# Side-chain changes in a nanobody modelled against a symbiont porin

The target was a porin domain-containing protein from the Solemya velum gill symbiont.

Target sequence, possibly a single domain: MGDGDDKLLVTAGYTMNNVTVAGLYQEYEDDKTALLSVGVAMGNNNFVVKYGQTDWRDGYPTSTVWGIGAEHKLSKRSTAYIGYATSDDMYDDGKSTFSAGMIHNF

Starting nanobody, numbered sequentially like the target: EVQLVESGGGLVQPGGSLRLSCAASGVTSSPILMGWFRQAPGKGREFVATHLSLYSRDRTNYADSVKGRFTISRDNAGNSVYLQMNSLRAEDTAVYYCLFILDSFSARDILKDYWGQGTQVTVSS

No binder was made or assayed, so all structures and binding effects here are predictions.

## 1. Positions 110 and 113

Changing Ile110 to Pro and Asp113 to Val in CDR3 was predicted to impair binding relative to the starting design, the first baseline. Proline kept isoleucine's contact with target Ser37 and added others, while valine packed against target Thr11. However, binder Asp103 lost its hydrogen bond to Ser37, so the rigid proline may have disturbed the loop.

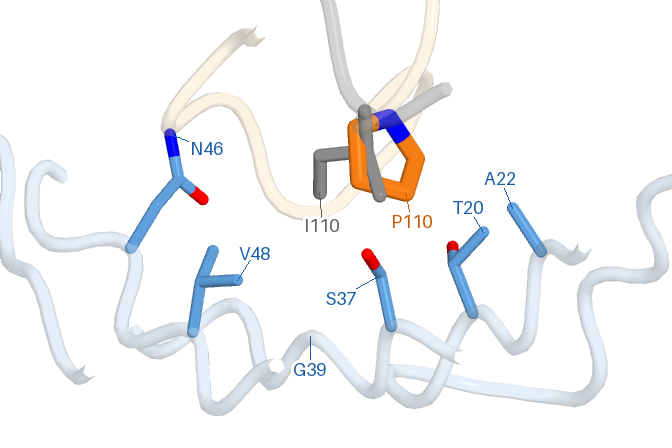
Ile110 to Pro near target Thr20, Ala22 and Ser37, with the old side chain gray, the new one orange and target residues blue. Each close-up shows one of several predicted models, with close polar atoms joined by dashes; the text counts only contacts that most of the models share.

## 2. Positions 54 and 57

A CDR2 variant combining Leu54 to Glu and Arg57 to Tyr came out behind in the prediction. Glutamate traded leucine's hydrophobic contacts with target Leu35 and Val65 for a hydrogen bond to target Thr54, to which binder Tyr55 lost its own bonds. Position 57 moved from target Tyr91 to Trp56. A charge may suit the nonpolar patch poorly.

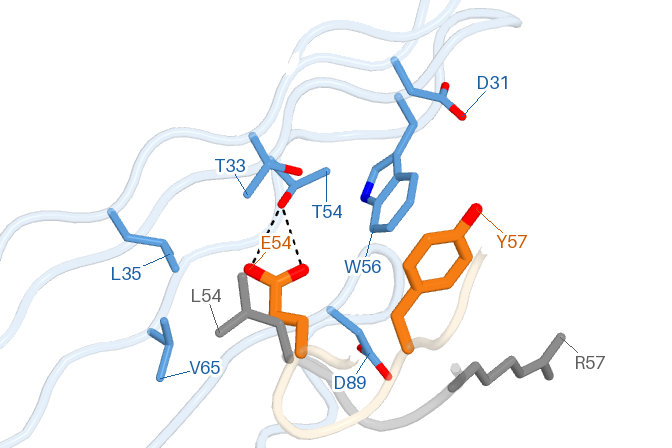
Leu54 to Glu and Arg57 to Tyr near target Leu35, Thr54 and Trp56.

## 3. Positions 55 and 110

Tyr55 to Phe, paired with Ile110 to Pro, was predicted to impair binding severely. Phenylalanine still lay against target Ser63, Thr64 and Val65 but, lacking a hydroxyl, lost both hydrogen bonds to target Thr54. Proline again coincided with loss of the bond from binder Asp103 to target Ser37.

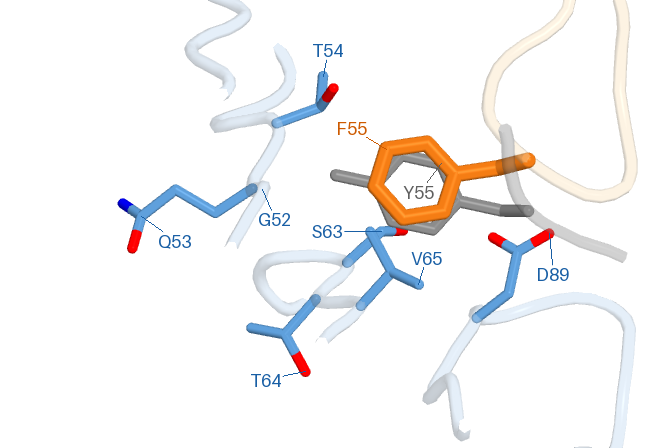
Tyr55 to Phe near target Thr54, Ser63 and Val65.

## 4. Positions 103 and 105

With Asp103 to Val and Phe105 to His, the design fell far behind in the prediction and could not be docked reliably. In the baseline, aspartate formed a salt bridge with target Lys50, and phenylalanine covered target Val48, Ile68, Gly69 and Gly83. Glycines leave room for a flat hydrophobic ring, and the more polar histidine may be a poor substitute.

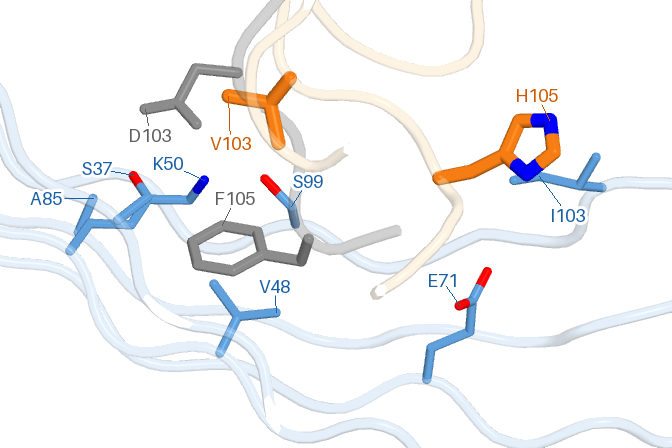
Asp103 to Val and Phe105 to His, laid onto the earlier pose near target Ser37, Val48 and Lys50.

## 5. Positions 56 and 57

The prediction placed Ser56 to Pro with Arg57 to Ile far behind the baseline, and its binding mode was uncertain. Serine had hydrogen-bonded to target Asp89, and arginine had rested against target Tyr91. Proline may have constrained CDR2 where it meets these loop residues.

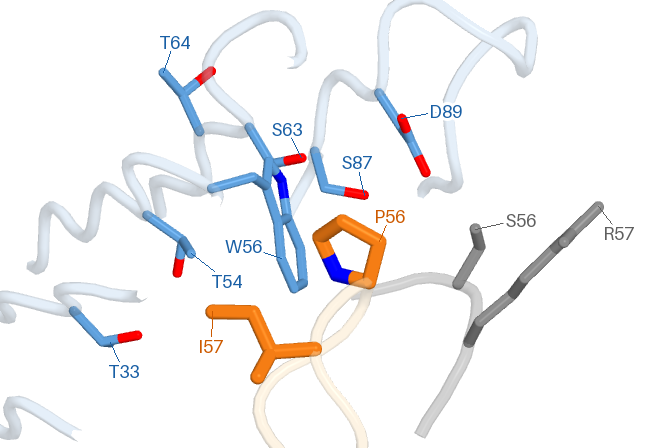
Ser56 to Pro and Arg57 to Ile near target Trp56 and Asp89.

## 6. Positions 55 and 101

Binding was predicted to be greatly impaired by Tyr55 to Ser and Ile101 to Ser, which left no dependable model of the complex. Tyrosine had spanned target Thr54, Trp56 and Val65, while isoleucine had touched target Leu24. Two small polar residues probably could not replace that packing.

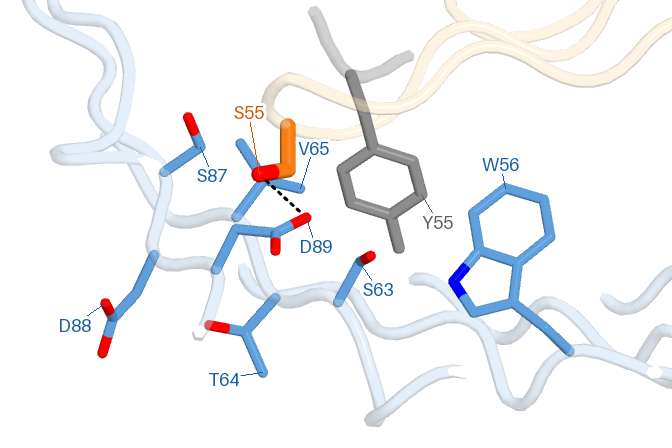
Tyr55 to Ser near target Trp56, Ser63 and Val65.

## 7. Positions 104 and 111

Ser104 to Arg with Leu111 to Phe came out far behind in the prediction, its placement unresolved. Serine's backbone had bonded to target Lys50, whose charge might repel an arginine. Leucine had fitted across target residues 22 to 24 and 35 to 37, where a ring might be too bulky.

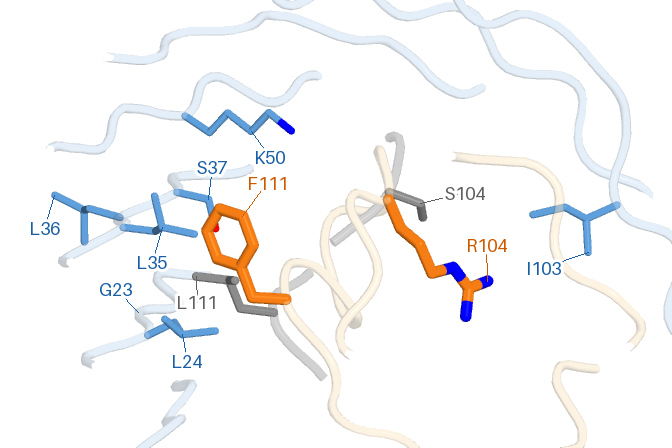
Ser104 to Arg and Leu111 to Phe near target Leu24, Leu35 and Lys50.

## 8. Positions 55 and 111

Combining Tyr55 to Phe with Leu111 to Phe was predicted to impair binding sharply, and no trustworthy pose emerged. The pair removed the hydroxyl beside target Thr54 and enlarged the residue lying over target Leu24 and Leu35. Either could have been responsible.

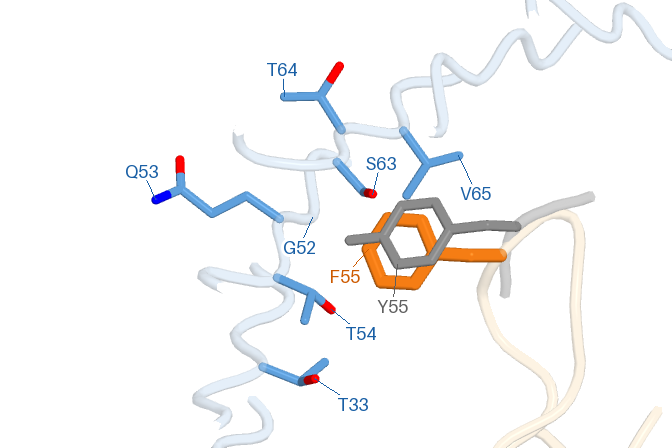
Tyr55 to Phe near target Thr54, Thr64 and Val65.

## 9. Positions 55 and 57

Tyr55 to Arg and Arg57 to Lys left the design behind in the prediction. Arginine reached target Ala85 and Thr97 but kept only Val65 among tyrosine's partners. Lysine left target Tyr91 for Trp56 and a salt bridge with target Asp58. These gains apparently did not make up for the lost contacts.

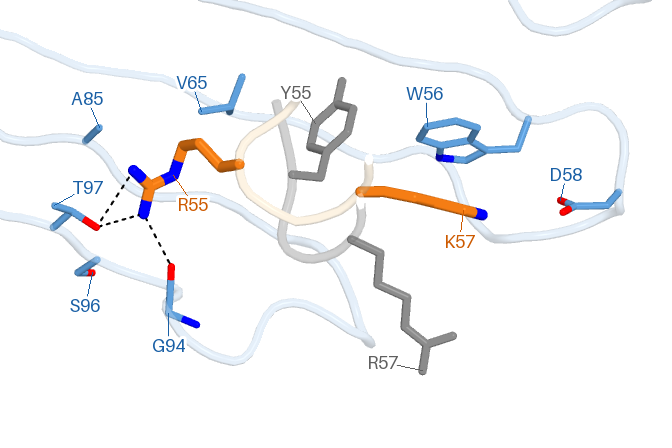
Tyr55 to Arg and Arg57 to Lys near target Asp58, Val65 and Thr97.

## 10. Positions 99 and 106

A large impairment of binding was predicted for Leu99 to His with Ser106 to Arg. Leucine had only grazed target Leu9, and histidine made no lasting contact. Arginine turned serine's hydrogen bond with target Glu71 into a salt bridge, but binder Ala107 lost its backbone bond to that glutamate. The contacts do not explain so large a setback.

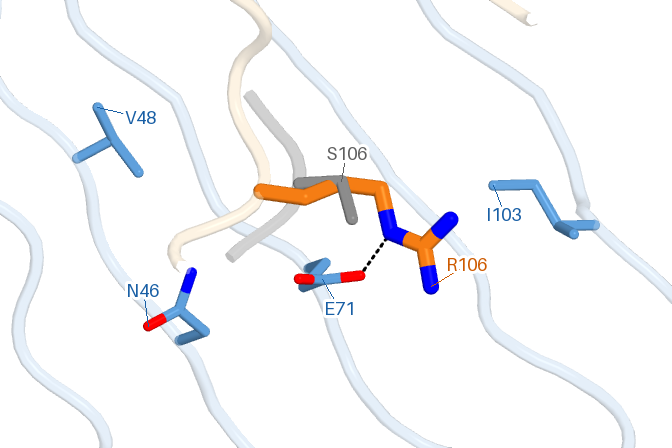
Ser106 to Arg near target Glu71 and Ile103.

## 11. Positions 52 and 113

Leu52 to Glu with Asp113 to Val came out ahead in the prediction and became the baseline. Leucine had hardly reached the target, whereas glutamate formed a salt bridge with target Lys7 and a hydrogen bond to target Gln26, plausibly a better match for this polar site. Valine again packed on target Thr11, which aspartate had only brushed.

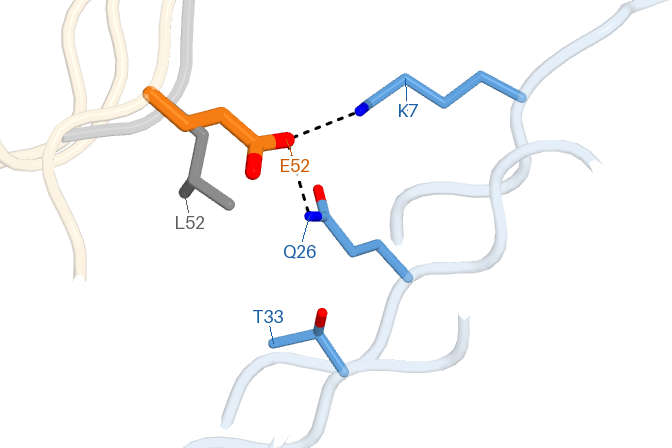
Leu52 to Glu near target Lys7, Gln26 and Thr33.

## 12. Positions 101 and 107

Against this baseline, Ile101 to Ala and Ala107 to Ile were predicted to impair binding. Position 107 kept its backbone bond to target Glu71 and gained packing on target Thr20, Gly39 and Asn46. Position 101, however, lost target Leu9 and nearly all contact with Leu24, perhaps the greater hydrophobic contribution.

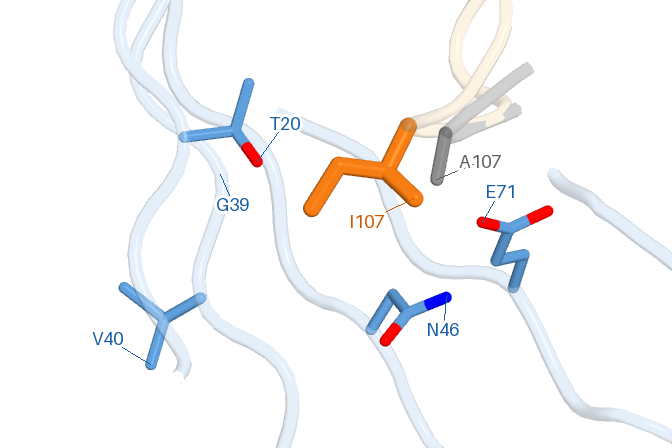
Ala107 to Ile near target Thr20, Gly39 and Asn46.

## 13. Positions 52 and 55

Reverting Glu52 to Leu while changing Tyr55 to Leu put the design far behind in the prediction. Position 52 gave up target Lys7 and Gln26 for a contact with target Thr33. Position 55 retained some packing but lost target Trp56, Asp89 and the hydrogen bonds to Thr54. Both sites thus lost polar interactions that leucine's side chain cannot supply.

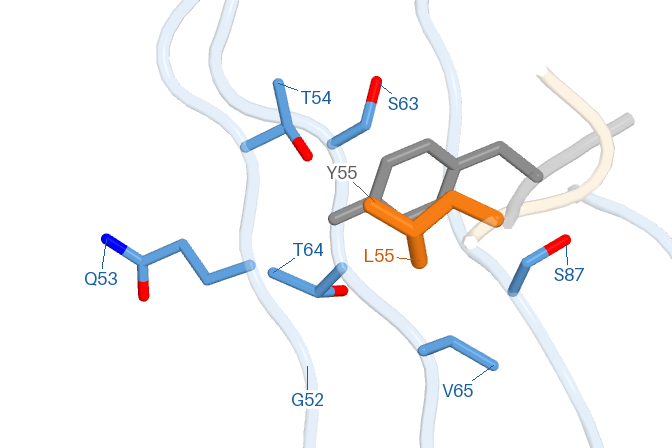
Tyr55 to Leu near target Thr54, Ser63 and Val65.

## 14. Positions 56 and 110

Ser56 to Val and Ile110 to Met were predicted to improve binding, and both were carried forward. Position 56 exchanged hydrogen bonds with target Asp89 and Asp93 for packing on target Trp56 and a backbone bond to target Lys95. The flexible methionine kept target Ser37 and reached Thr20 and Val38 in place of Val48. Better nonpolar packing at either site may account for the gain.

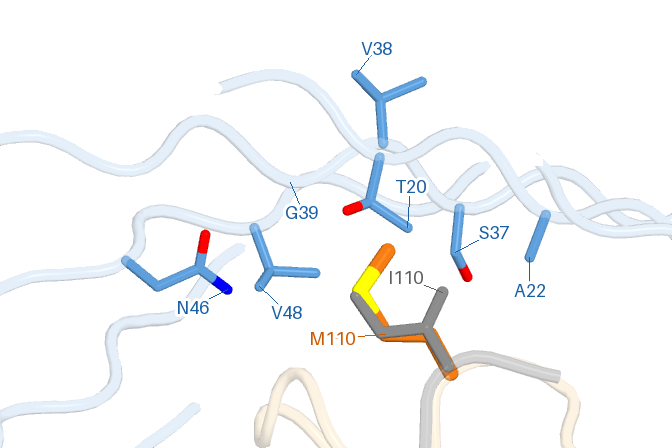
Ile110 to Met near target Thr20, Ser37 and Val38.

## 15. Positions 55 and 56

The variant with Tyr55 to Phe and Val56 to Ser came out far behind in the prediction. Tyrosine had by now shifted to target Leu35 and Val65, with a backbone bond to target Ser87, and of these phenylalanine kept only Val65. Serine lost valine's hold on target Trp56. Binder Glu52 also lost its salt bridge with target Lys7, suggesting a wider displacement.

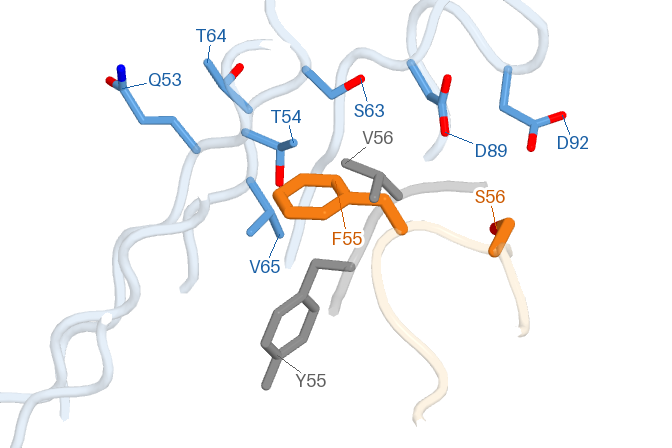
Tyr55 to Phe and Val56 to Ser near target Thr54, Val65 and Asp92.

## 16. Positions 54 and 104

Leu54 to Tyr with Ser104 to Asn was predicted to improve binding, giving a new baseline. Tyrosine kept leucine's contacts with target Gln26 and Thr33 and extended to target Leu24 and Leu35. Asparagine, like serine, bonded through its backbone to target Lys50 and touched target Tyr81. The ring's broader coverage is the likelier explanation, though it was not tested alone.

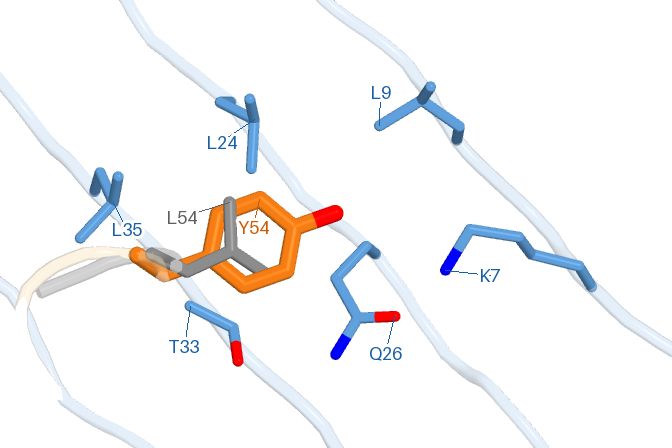
Leu54 to Tyr near target Leu24, Gln26, Thr33 and Leu35.

## The resulting design and the target's preferences

Variant 16 was the best overall, far ahead of the start in the prediction and with a confidently modelled interface. It carried Glu52, Tyr54, Val56, Asn104, Met110 and Val113.

Final sequence: EVQLVESGGGLVQPGGSLRLSCAASGVTSSPILMGWFRQAPGKGREFVATHESYYVRDRTNYADSVKGRFTISRDNAGNSVYLQMNSLRAEDTAVYYCLFILDNFSARDMLKVYWGQGTQVTVSS

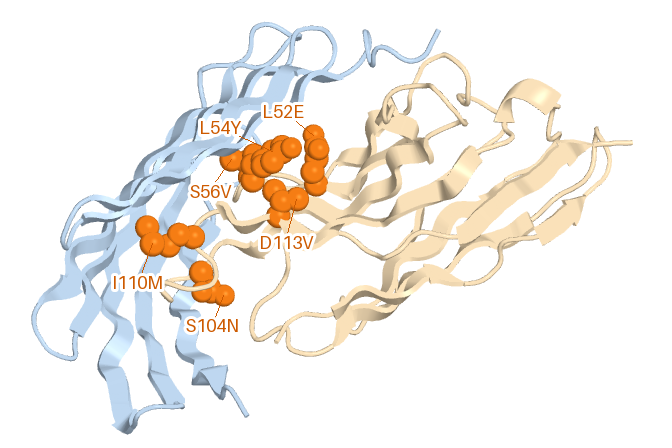
The final complex, with the target pale blue, the binder pale orange and side chains differing from the start as orange spheres.

Because changes came in pairs, individual contributions remain inferences. The predictions favor hydrophobic coverage of the target's strands by CDR3: Phe105 over Val48, Gly69 and Gly83, Ile101 on Leu9 and Leu24, Leu111 on Leu24 and Leu35, Met110 near Ser37, and Val113 on Thr11. In CDR2 they favor tyrosine at 54 and 55 and valine at 56, against target Trp56. Acidic side chains suit positions 52 and 103, facing target Lys7 and Lys50.

The predictions argue against replacing Tyr55, since every variant that did so fell behind. The same held for proline at 56 or 110, a small residue at 101, phenylalanine at 111, glutamate at 54 and arginine at 104 or 106. New contacts were not enough in themselves, and often failed to pay when established ones were lost.